The binder covered a surface of the MPN domain-containing protein from Mycoplasmatota where a long loop, rich in basic and hydrophobic residues, ran alongside the exposed face of a helix. All structures and binding effects described here were computed rather than measured.

The target sequence was: MGCVLWLIEMIKTSNKNTYNLVEVRLTRKKRLFPFDIPILTPGAAGKFFQTMISHKDREVLCAIGMDMKGYITYYEVIHIGTLSQSIIHPREVFKASILSNSNAIIIAHNHPSGDVSPSNNDRHATKRIMEAGELIGIDLIDHLIIAEDRYYSIKENKTYYNERKENE

The starting minibinder, of 87 residues, was: GIEMRRVEADGRRPLEVEVELGGYTFTAYLYWEEDDEDSTARVYRRPADNDNPEDREEIADDVDPDLFLAQLAFVTGADINIAELRQ

Structure prediction before any mutation:
């Protein structure tokens, strides 16, 4: 499901020195499958993101939005490739959450190396996003750093490991 | 637990995923395409105490297969490797 601003394409006969009429529409690309179980813990979110991105060979920044009951409102891949402060920007992080009327978000990215230690860049970006969320009314619940066998919660400053290590 | 197998359907070989949750048996058929936008899943449900597959109800279509598996992973706690399953 994609929404193209077709009005701009259909009225391209307008004078180039004027602004075009722009409409913003929310169009669902794919249905989220509702198991009717909300995400209420970092562990549930960790498992979700591990499934989606832990296997990627590049860094992937993604987000899920949630309603007031913790049900997922959207999933978005925000960026693929090396992350920087300009890429992790409040405007881009919150865009889908605003349009979907989400109450809160969780963001995550993977480290293909398997080292889930946050960089200073990760910490600073998280603080910026959290402060912006407080201003706009969409809370940043956590920023998770994802690997196949573990994830790091920046909000809790703690690493969580999957059930057990097979090589021990 | 979660049962997964390849089946013949619609001239294709989707992954069939079956799981019992909350008093229901869910059966899903996952179709991955080269273009992720074309990938889809169809999901059915029947009461767990009803073993007649013809009594199942389609509860969702056009579901993203990866998102289905990610939600399944968090609700069951299972480790699911999408890359191994996509083929």
């Amino acid at each position: 499901m994609g929404c193209v601003l077709w009005l701009i394409e259909m009225i391209k006969t307008s004078n180039k020195n004027t602004y075009n009429l722009v409409e913003v529409r929310l169009t669902r690309k794919k249905r989220l499958f509702p198991f009717d179980i909300p995400i209420l813990t970092p562990g549930a979110a960790g498992k979700f993101f591990q499934t989606m991105i832990s296997h990627k060979d590049r860094e992937v920044l993604c987000a899920i939005g949630m309603d007031m009951k913790g049900y997922i409102t959207y999933y978005e891949v925000i960026h693929i490739g090396t992350l920087s402060q300009s890429i992790i920007h409040p405007r881009e992080v919150f865009k889908a959450s605003i349009l979907s009327n989400s109450n809160a978000i969780i963001i995550a990215h993977n480290h293909p190396s398997g080292d889930v230690s946050p960089s200073n860049n990760d910490r600073h970006a998280t603080k910026r996003i959290m402060e912006a969320g407080e201003l706009i009314g969409i809370d940043l619940i956590d920023h998770l750093i994802i690997a196949e066998d573990r994830y790091y919660s920046i909000k809790e400053n703690k690493t969580y490991y999957n059930e057990r290590k097979e090589n021990e | 637990g979660i049962e997964m197998r390849r089946v013949e359907a619609d001239g294709r070989r989707p992954l069939e995923v079956e799981v019992e949750l909350g008093g229901y048996t869910f059966t899903a058929y996952l179709y991955w395409e080269e273009d992720d936008e074309d990938s889809t899943a169809r999901v059915y449900r029947r009461p767990a105490d009803n073993d007649n597959p013809e009594d199942r109800e389609e509860i969702a279509d056009d579901v993203d297969p990866d998102l289905f598996l990610a939600q399944l992973a968090f609700v069951t706690g299972a480790d699911i490797n999408i890359a191994e399953l996509r083929q």

The binder's first helix lay against target Phe48, Thr51 and Met52, its strands met target Phe33 and Phe35, and its acidic loops reached target Lys29, Lys30 and Lys47. Each design introduced mutations into the template, meaning the best binder up to that point.

A first look at glutamate in place of Asp61 predicted essentially no effect on binding. Both side chains only grazed target Arg31 from a binder loop, so lengthening the residue while keeping its charge probably altered little. The template was retained.

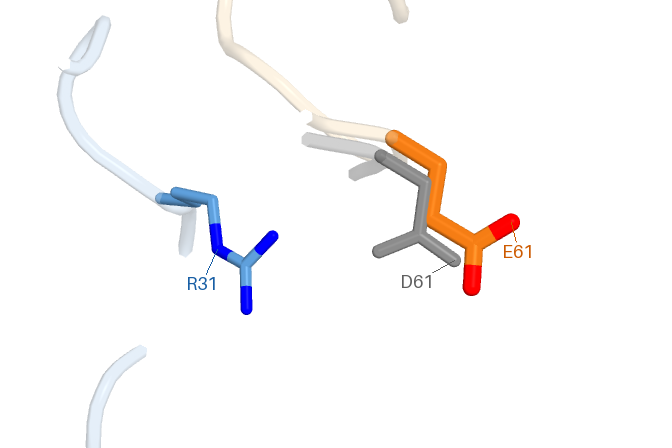
Glutamate (orange) in place of Asp61 (gray), with target Arg31 (blue). In every panel, a dashed line is a polar contact in that particular model; some don't hold up in repeat predictions, and the text doesn't count them.

The design with histidine in place of Phe26 and methionine in place of Ala70 was predicted to bind far more weakly than the template. Phe26, on a strand, had rested against target Phe33 and Phe35, and Ala70, on the first helix, against target Phe48, Thr51 and Met52. The mutant could not be placed reliably. A more polar ring or crowding at the helix might have been responsible.

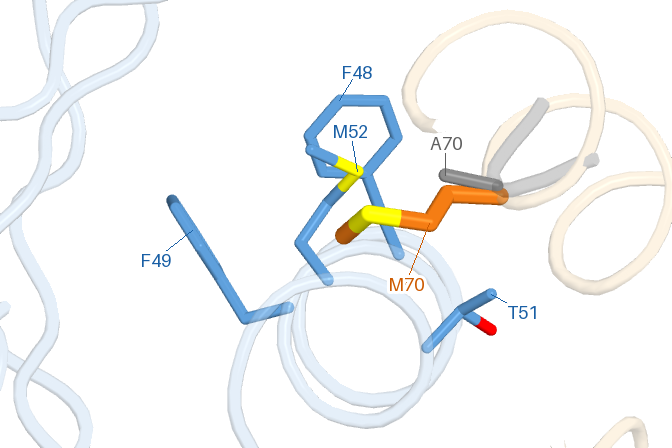
Methionine in place of Ala70, laid onto the earlier pose, with target Phe48, Phe49, Thr51 and Met52.

Much weaker binding was computed for valine in place of Ala73 with asparagine in place of Asp79. Both original residues had engaged target Lys47, the helical alanine by packing and the loop aspartate through a salt bridge. No trustworthy complex emerged, leaving the lost charge and valine's poor fit to helices as possible causes.

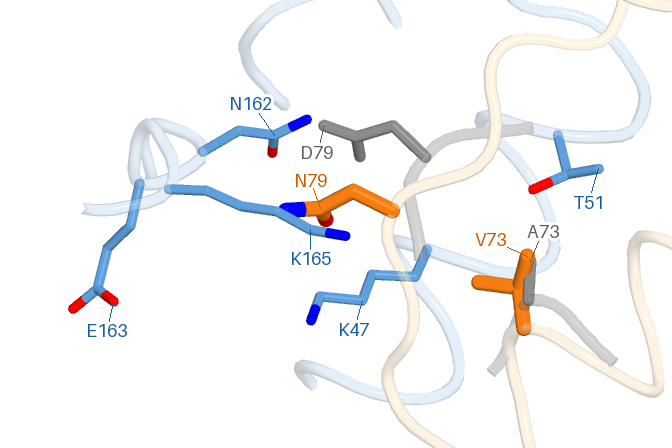
Asparagine in place of Asp79 and valine in place of Ala73, with target Lys47, Thr51 and Asn162.

Arginine in place of Gln71 appeared to hurt predicted binding severely. From the first helix, the glutamine had hydrogen-bonded to the backbone of target Phe33 and lain among target Phe33, Phe35 and Phe48. The mutant's binding mode was uncertain, but a positive charge plausibly suited this hydrophobic setting poorly.

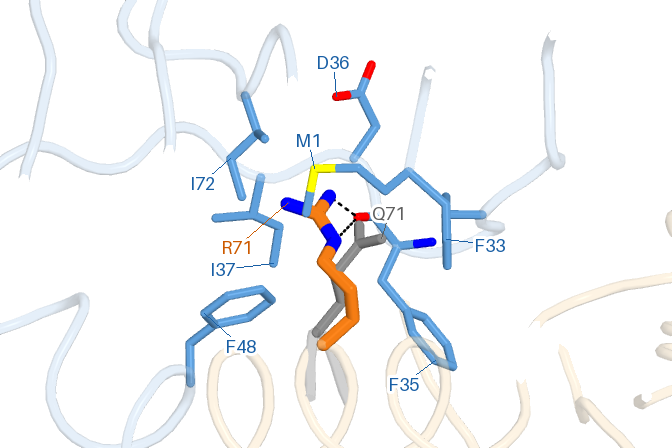
Arginine in place of Gln71, with target Phe33, Phe35, Ile37 and Phe48.

The design carrying valine in place of Leu67 and glutamate in place of Leu72 was modelled as a weaker binder. Leu67 had reached from the first helix to target Leu32, Phe48, Met52 and Tyr75, whereas valine reached only Met52. Glu72 largely gave up the leucine's contact with target Phe35, and binder Asp62 lost its salt bridge to target Lys30. Reduced hydrophobic packing at either position could have explained the decline, and the starting design remained the template.

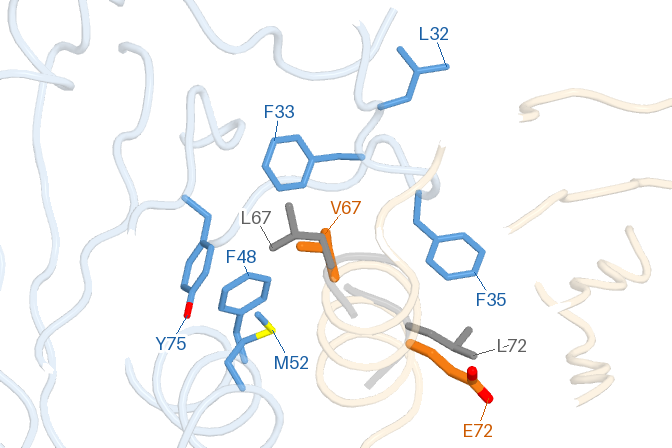
Valine in place of Leu67 and glutamate in place of Leu72, with target Leu32, Phe35, Phe48, Met52 and Tyr75.

Tighter binding was computed for tryptophan in place of Phe74. The larger ring, also on the first helix, kept contact with target Ile39, Ala44 and Phe48, left Lys47, and extended to Ala45, Ile64, Ile72 and Ile106. Reaching further into this hydrophobic pocket apparently outweighed the loss of a salt bridge between binder Glu37 and target Lys29. This design became the template.

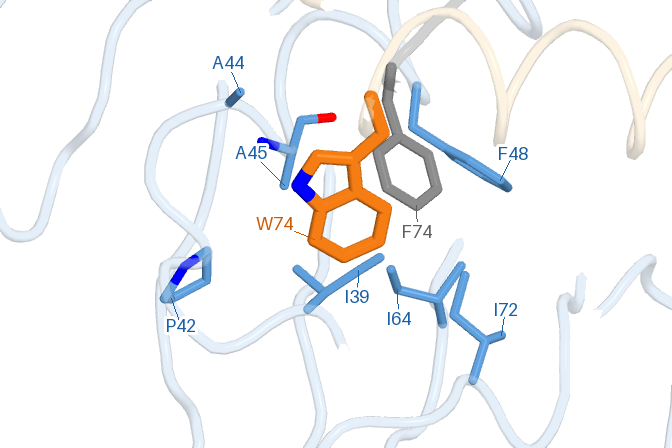
Tryptophan in place of Phe74, with target Ile39, Ala44, Ala45, Phe48, Ile64 and Ile72.

Tyrosine in place of Phe68 seemed neutral for predicted binding and was not kept. The helical ring stayed on target Phe35 and exchanged Phe33 for Pro34. Binder Trp74 gained a hydrogen bond to the backbone of target Thr41, while binder Gln71 lost its bond to target Phe33, so the changes may have balanced.

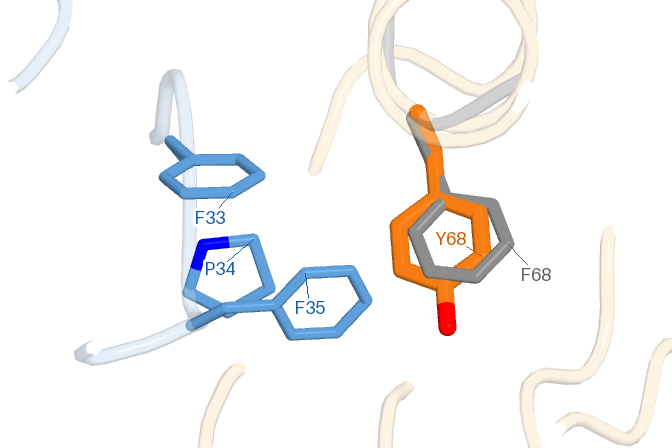
Tyrosine in place of Phe68, with target Phe33, Pro34 and Phe35.

With lysine in place of Glu37 and phenylalanine in place of Leu69, the binder was predicted to be weaker than the template. Position 37 lost its backbone hydrogen bond to target Lys30, and binder Ser39, Asp62 and Asp64 also lost contacts with target Lys30 or Arg31. Position 69 only brushed target Thr51 with either side chain. Repulsion from the basic target loop was a plausible cause, although the mutations were not separated.

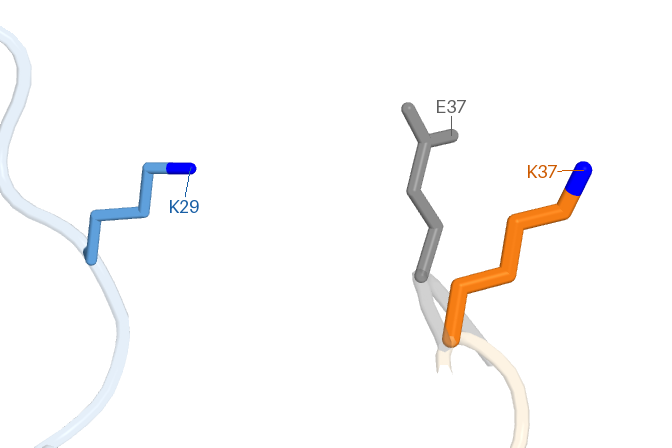
Lysine in place of Glu37, with target Lys29.

Computed binding was essentially unaltered by tyrosine in place of Glu37. The tyrosine preserved the backbone hydrogen bond to target Lys30 and leaned against target Lys29, suggesting that this loop position did not require a negative charge. The template stayed as it was.

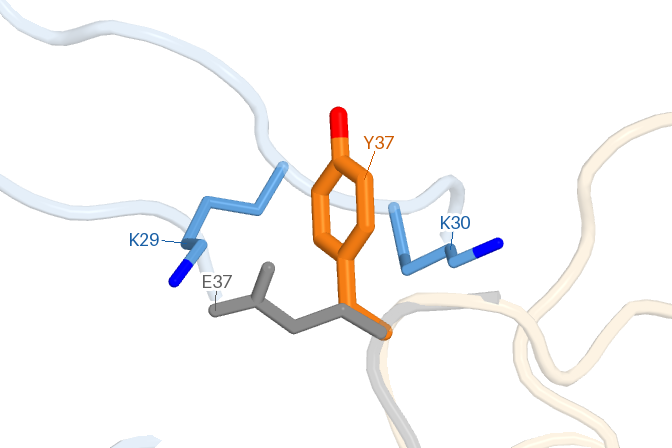
Tyrosine in place of Glu37, with target Lys29 and Lys30.

Tyrosine in place of both Phe26 and Gln71 appeared to help predicted binding. Tyr26 retained target Phe35 but released Phe33. Tyr71 hydrogen-bonded to the target backbone at Ile37, where glutamine had used Phe33, and it gained target Ile39 while leaving Leu32 and Phe48. A ring tipped with a hydroxyl may have suited a hydrophobic site edged by exposed backbone, but neither mutation could be credited alone. Both joined Trp74 in the template.

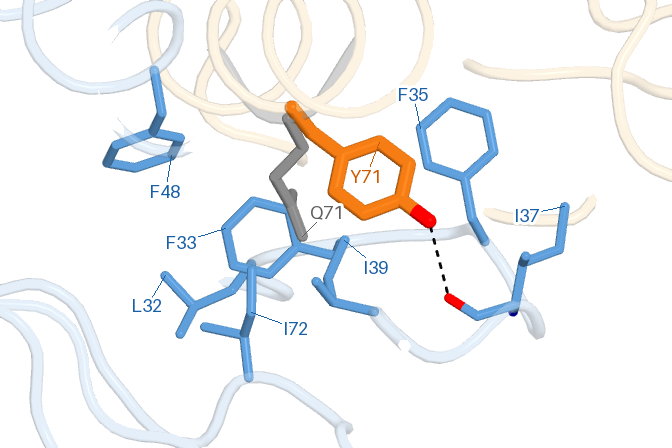
Tyrosine in place of Gln71, with target Phe33, Phe35, Ile37, Ile39 and Ile72.

The design with arginine in place of Asn81 was predicted to bind much like the template and did not replace it. Neither loop residue held a steady contact with the target, which probably explained the tolerance. Elsewhere, binder Gly77 gained a backbone hydrogen bond to target Lys47, and binder Asp62 slipped off target Lys30.

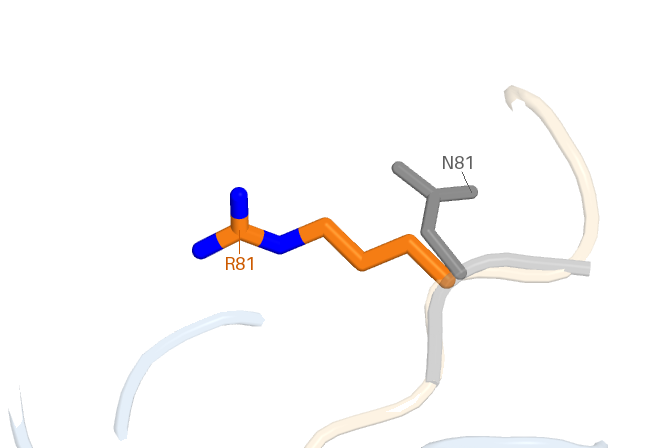
Arginine in place of Asn81, with no target residue close enough to be drawn.

Weaker binding was computed for proline in place of Tyr71 with methionine in place of Trp74. Proline touched target Leu32, Phe35 and Phe48 but offered no hydrogen bond to Ile37, and it may have strained the binder's helix. Methionine remained at the pocket without reaching target Ala45, Ile64, Met66 or Ile106. Either loss could have contributed, and neither mutation was kept.

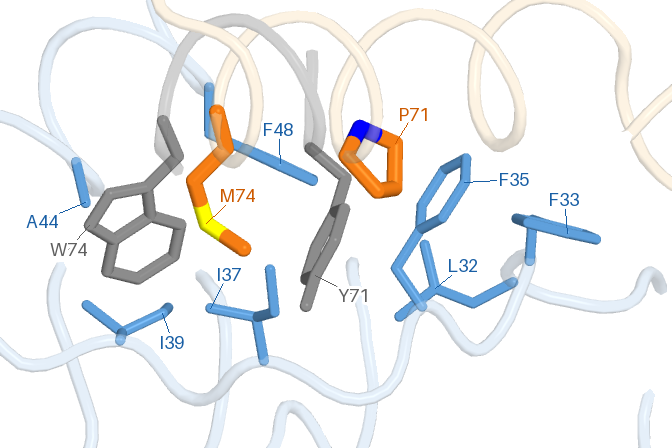
Methionine in place of Trp74 and proline in place of Tyr71, with target Leu32, Phe35, Ile39, Ala44 and Phe48.

Leucine in place of Asp62 with lysine in place of Leu67 seemed to damage predicted binding greatly. Asp62 had lain against target Lys30 and paired its backbone with that of Arg31, which the leucine scarcely reached. Lys67 kept target Met52 and Tyr75 and added Phe33, but lost Leu32 and Phe48. The pair presumably loosened a loop attachment while bringing charge into a hydrophobic patch.

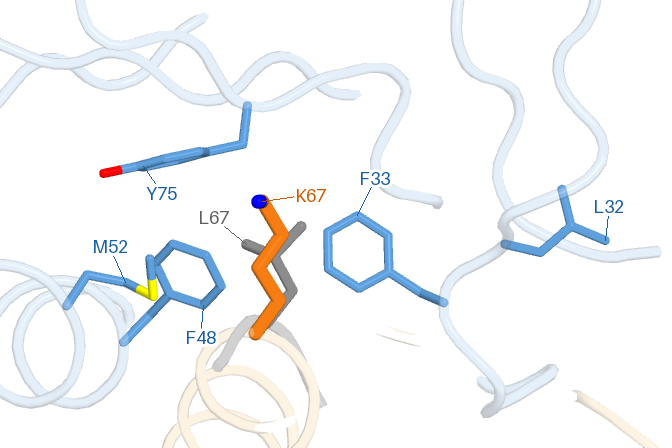
Lysine in place of Leu67, with target Leu32, Phe33, Phe48, Met52 and Tyr75.

The design with arginine in place of Tyr26 was modelled as a far weaker binder than the template. Arginine made only glancing contact with target Phe35, which shifted from binder Leu21 to Val19 and Ala28, while binder Ser39 and Asp62 lost contacts with target Lys30. This single mutation suggested that a flexible, charged chain could not support Phe35 as an aromatic ring had.

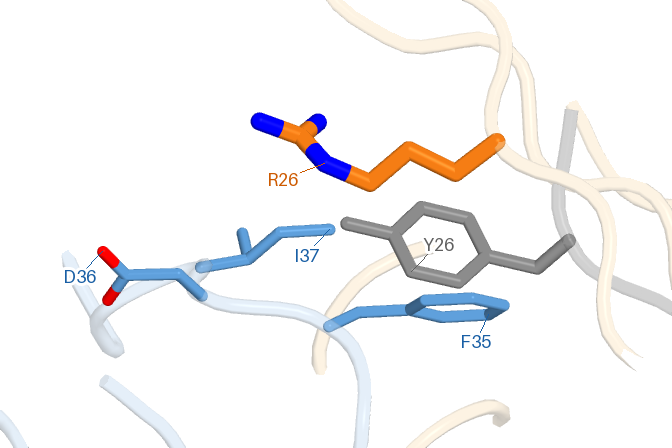
Arginine in place of Tyr26, with target Phe35, Asp36 and Ile37.

The calculations gave tighter binding for leucine in place of Ile59 with phenylalanine in place of Trp74. Position 59, on a strand, moved from target Pro34 to Phe33, which binder Tyr26 and Val43 now also met, and binder Asp61 formed a salt bridge with target Arg31. The restored Phe74 gave up much of the pocket and lay against target Ile37, Pro38, Ile39 and Ala44. Since tryptophan had earlier been favored, the gain may have come from Leu59, or Tyr71 may have changed which ring fitted best. Both mutations entered the template.

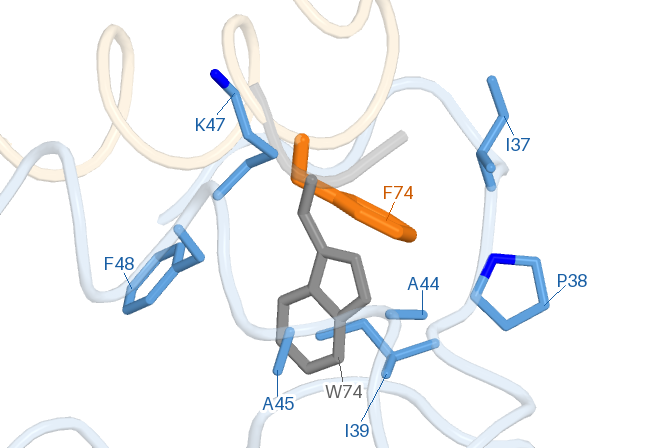
Phenylalanine in place of Trp74, with target Ile37, Pro38, Ile39 and Ala44.

Serine in place of Val63 appeared to weaken predicted binding sharply. The loop valine had packed against target Arg31 and Phe33, whereas serine hydrogen-bonded to the backbone of target Arg31 and Leu32. Binder Tyr26, Val43 and Leu59 all lost target Phe33, so the new bonds apparently could not compensate for a disrupted hydrophobic cluster.

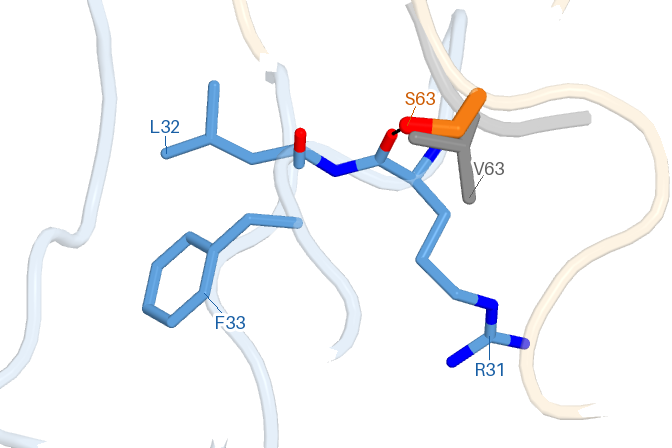
Serine in place of Val63, with target Arg31, Leu32 and Phe33.

The design with isoleucine in place of Leu67 and phenylalanine in place of Ala70 was predicted to be far weaker than the template. Isoleucine kept all of the leucine's partners, while Phe70 left target Met52 and gained Ile39 and Lys47. Polar contacts also rearranged, with gains at binder Asp36 and Asp64 and losses at Glu37 and Asp61. The contacts alone did not explain so large a decline, though a bulky ring at position 70 may have wedged the helices out of alignment.

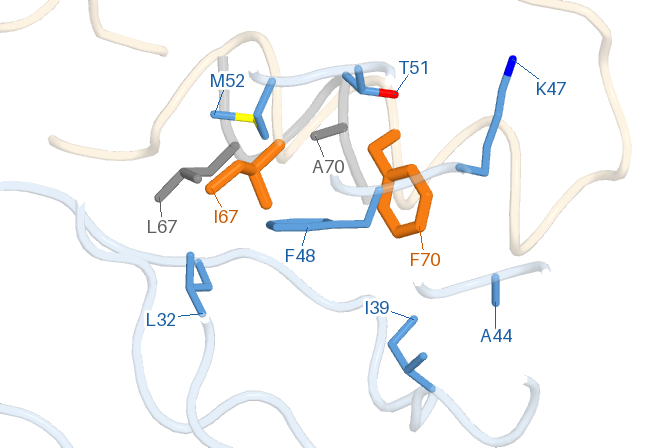
Isoleucine in place of Leu67 and phenylalanine in place of Ala70, with target Leu32, Ile39, Lys47, Phe48, Thr51 and Met52.

The best design overall carried Tyr26, Leu59 and Tyr71, with position 74 returned to phenylalanine. It was predicted to bind far better than the starting design, and its interface was modelled with confidence.

Its sequence was: GIEMRRVEADGRRPLEVEVELGGYTYTAYLYWEEDDEDSTARVYRRPADNDNPEDREELADDVDPDLFLAYLAFVTGADINIAELRQ

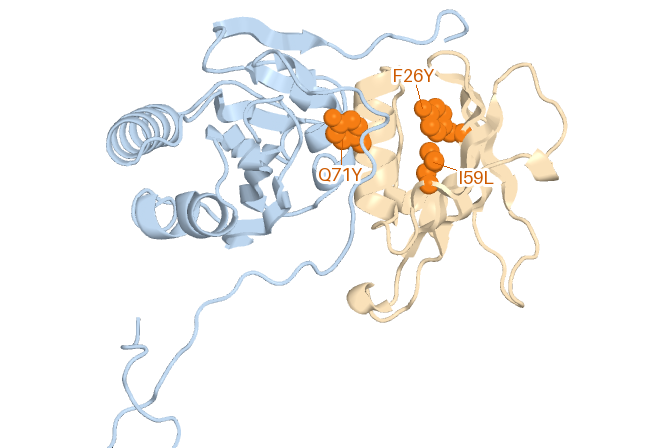
The final complex, with the target pale blue, the binder pale orange and the side chains that differ from the start as orange spheres.

Taken together, the predictions favored a binder that enclosed target Phe33 and Phe35 in hydrophobic side chains, with an aromatic ring at position 26, valine at 63 and support from Leu21, Val43, Leu59, Phe68 and Leu72. Along the first helix they favored leucine at 67 and a small alanine at 70 against target Phe48 and Met52, and tyrosine at 71 for its packing and its hydrogen bond to the backbone of target Ile37, although these preferences came from paired mutations. Position 74 was best served by an aromatic ring, whose preferred size may have depended on its neighbors.

At the rim, the favored designs kept the backbone pairing between binder Asp62 and target Arg31, and an acidic Asp79 opposite target Lys47, while binder positions 37, 61 and 81 each tolerated a substitution. The clearest changes to avoid were arginine at 26 or 71 and serine at 63. Less directly, the predictions also disfavored charge at 67 or 72, bulk at 70, proline within the helix, and lysine facing the target's basic loop.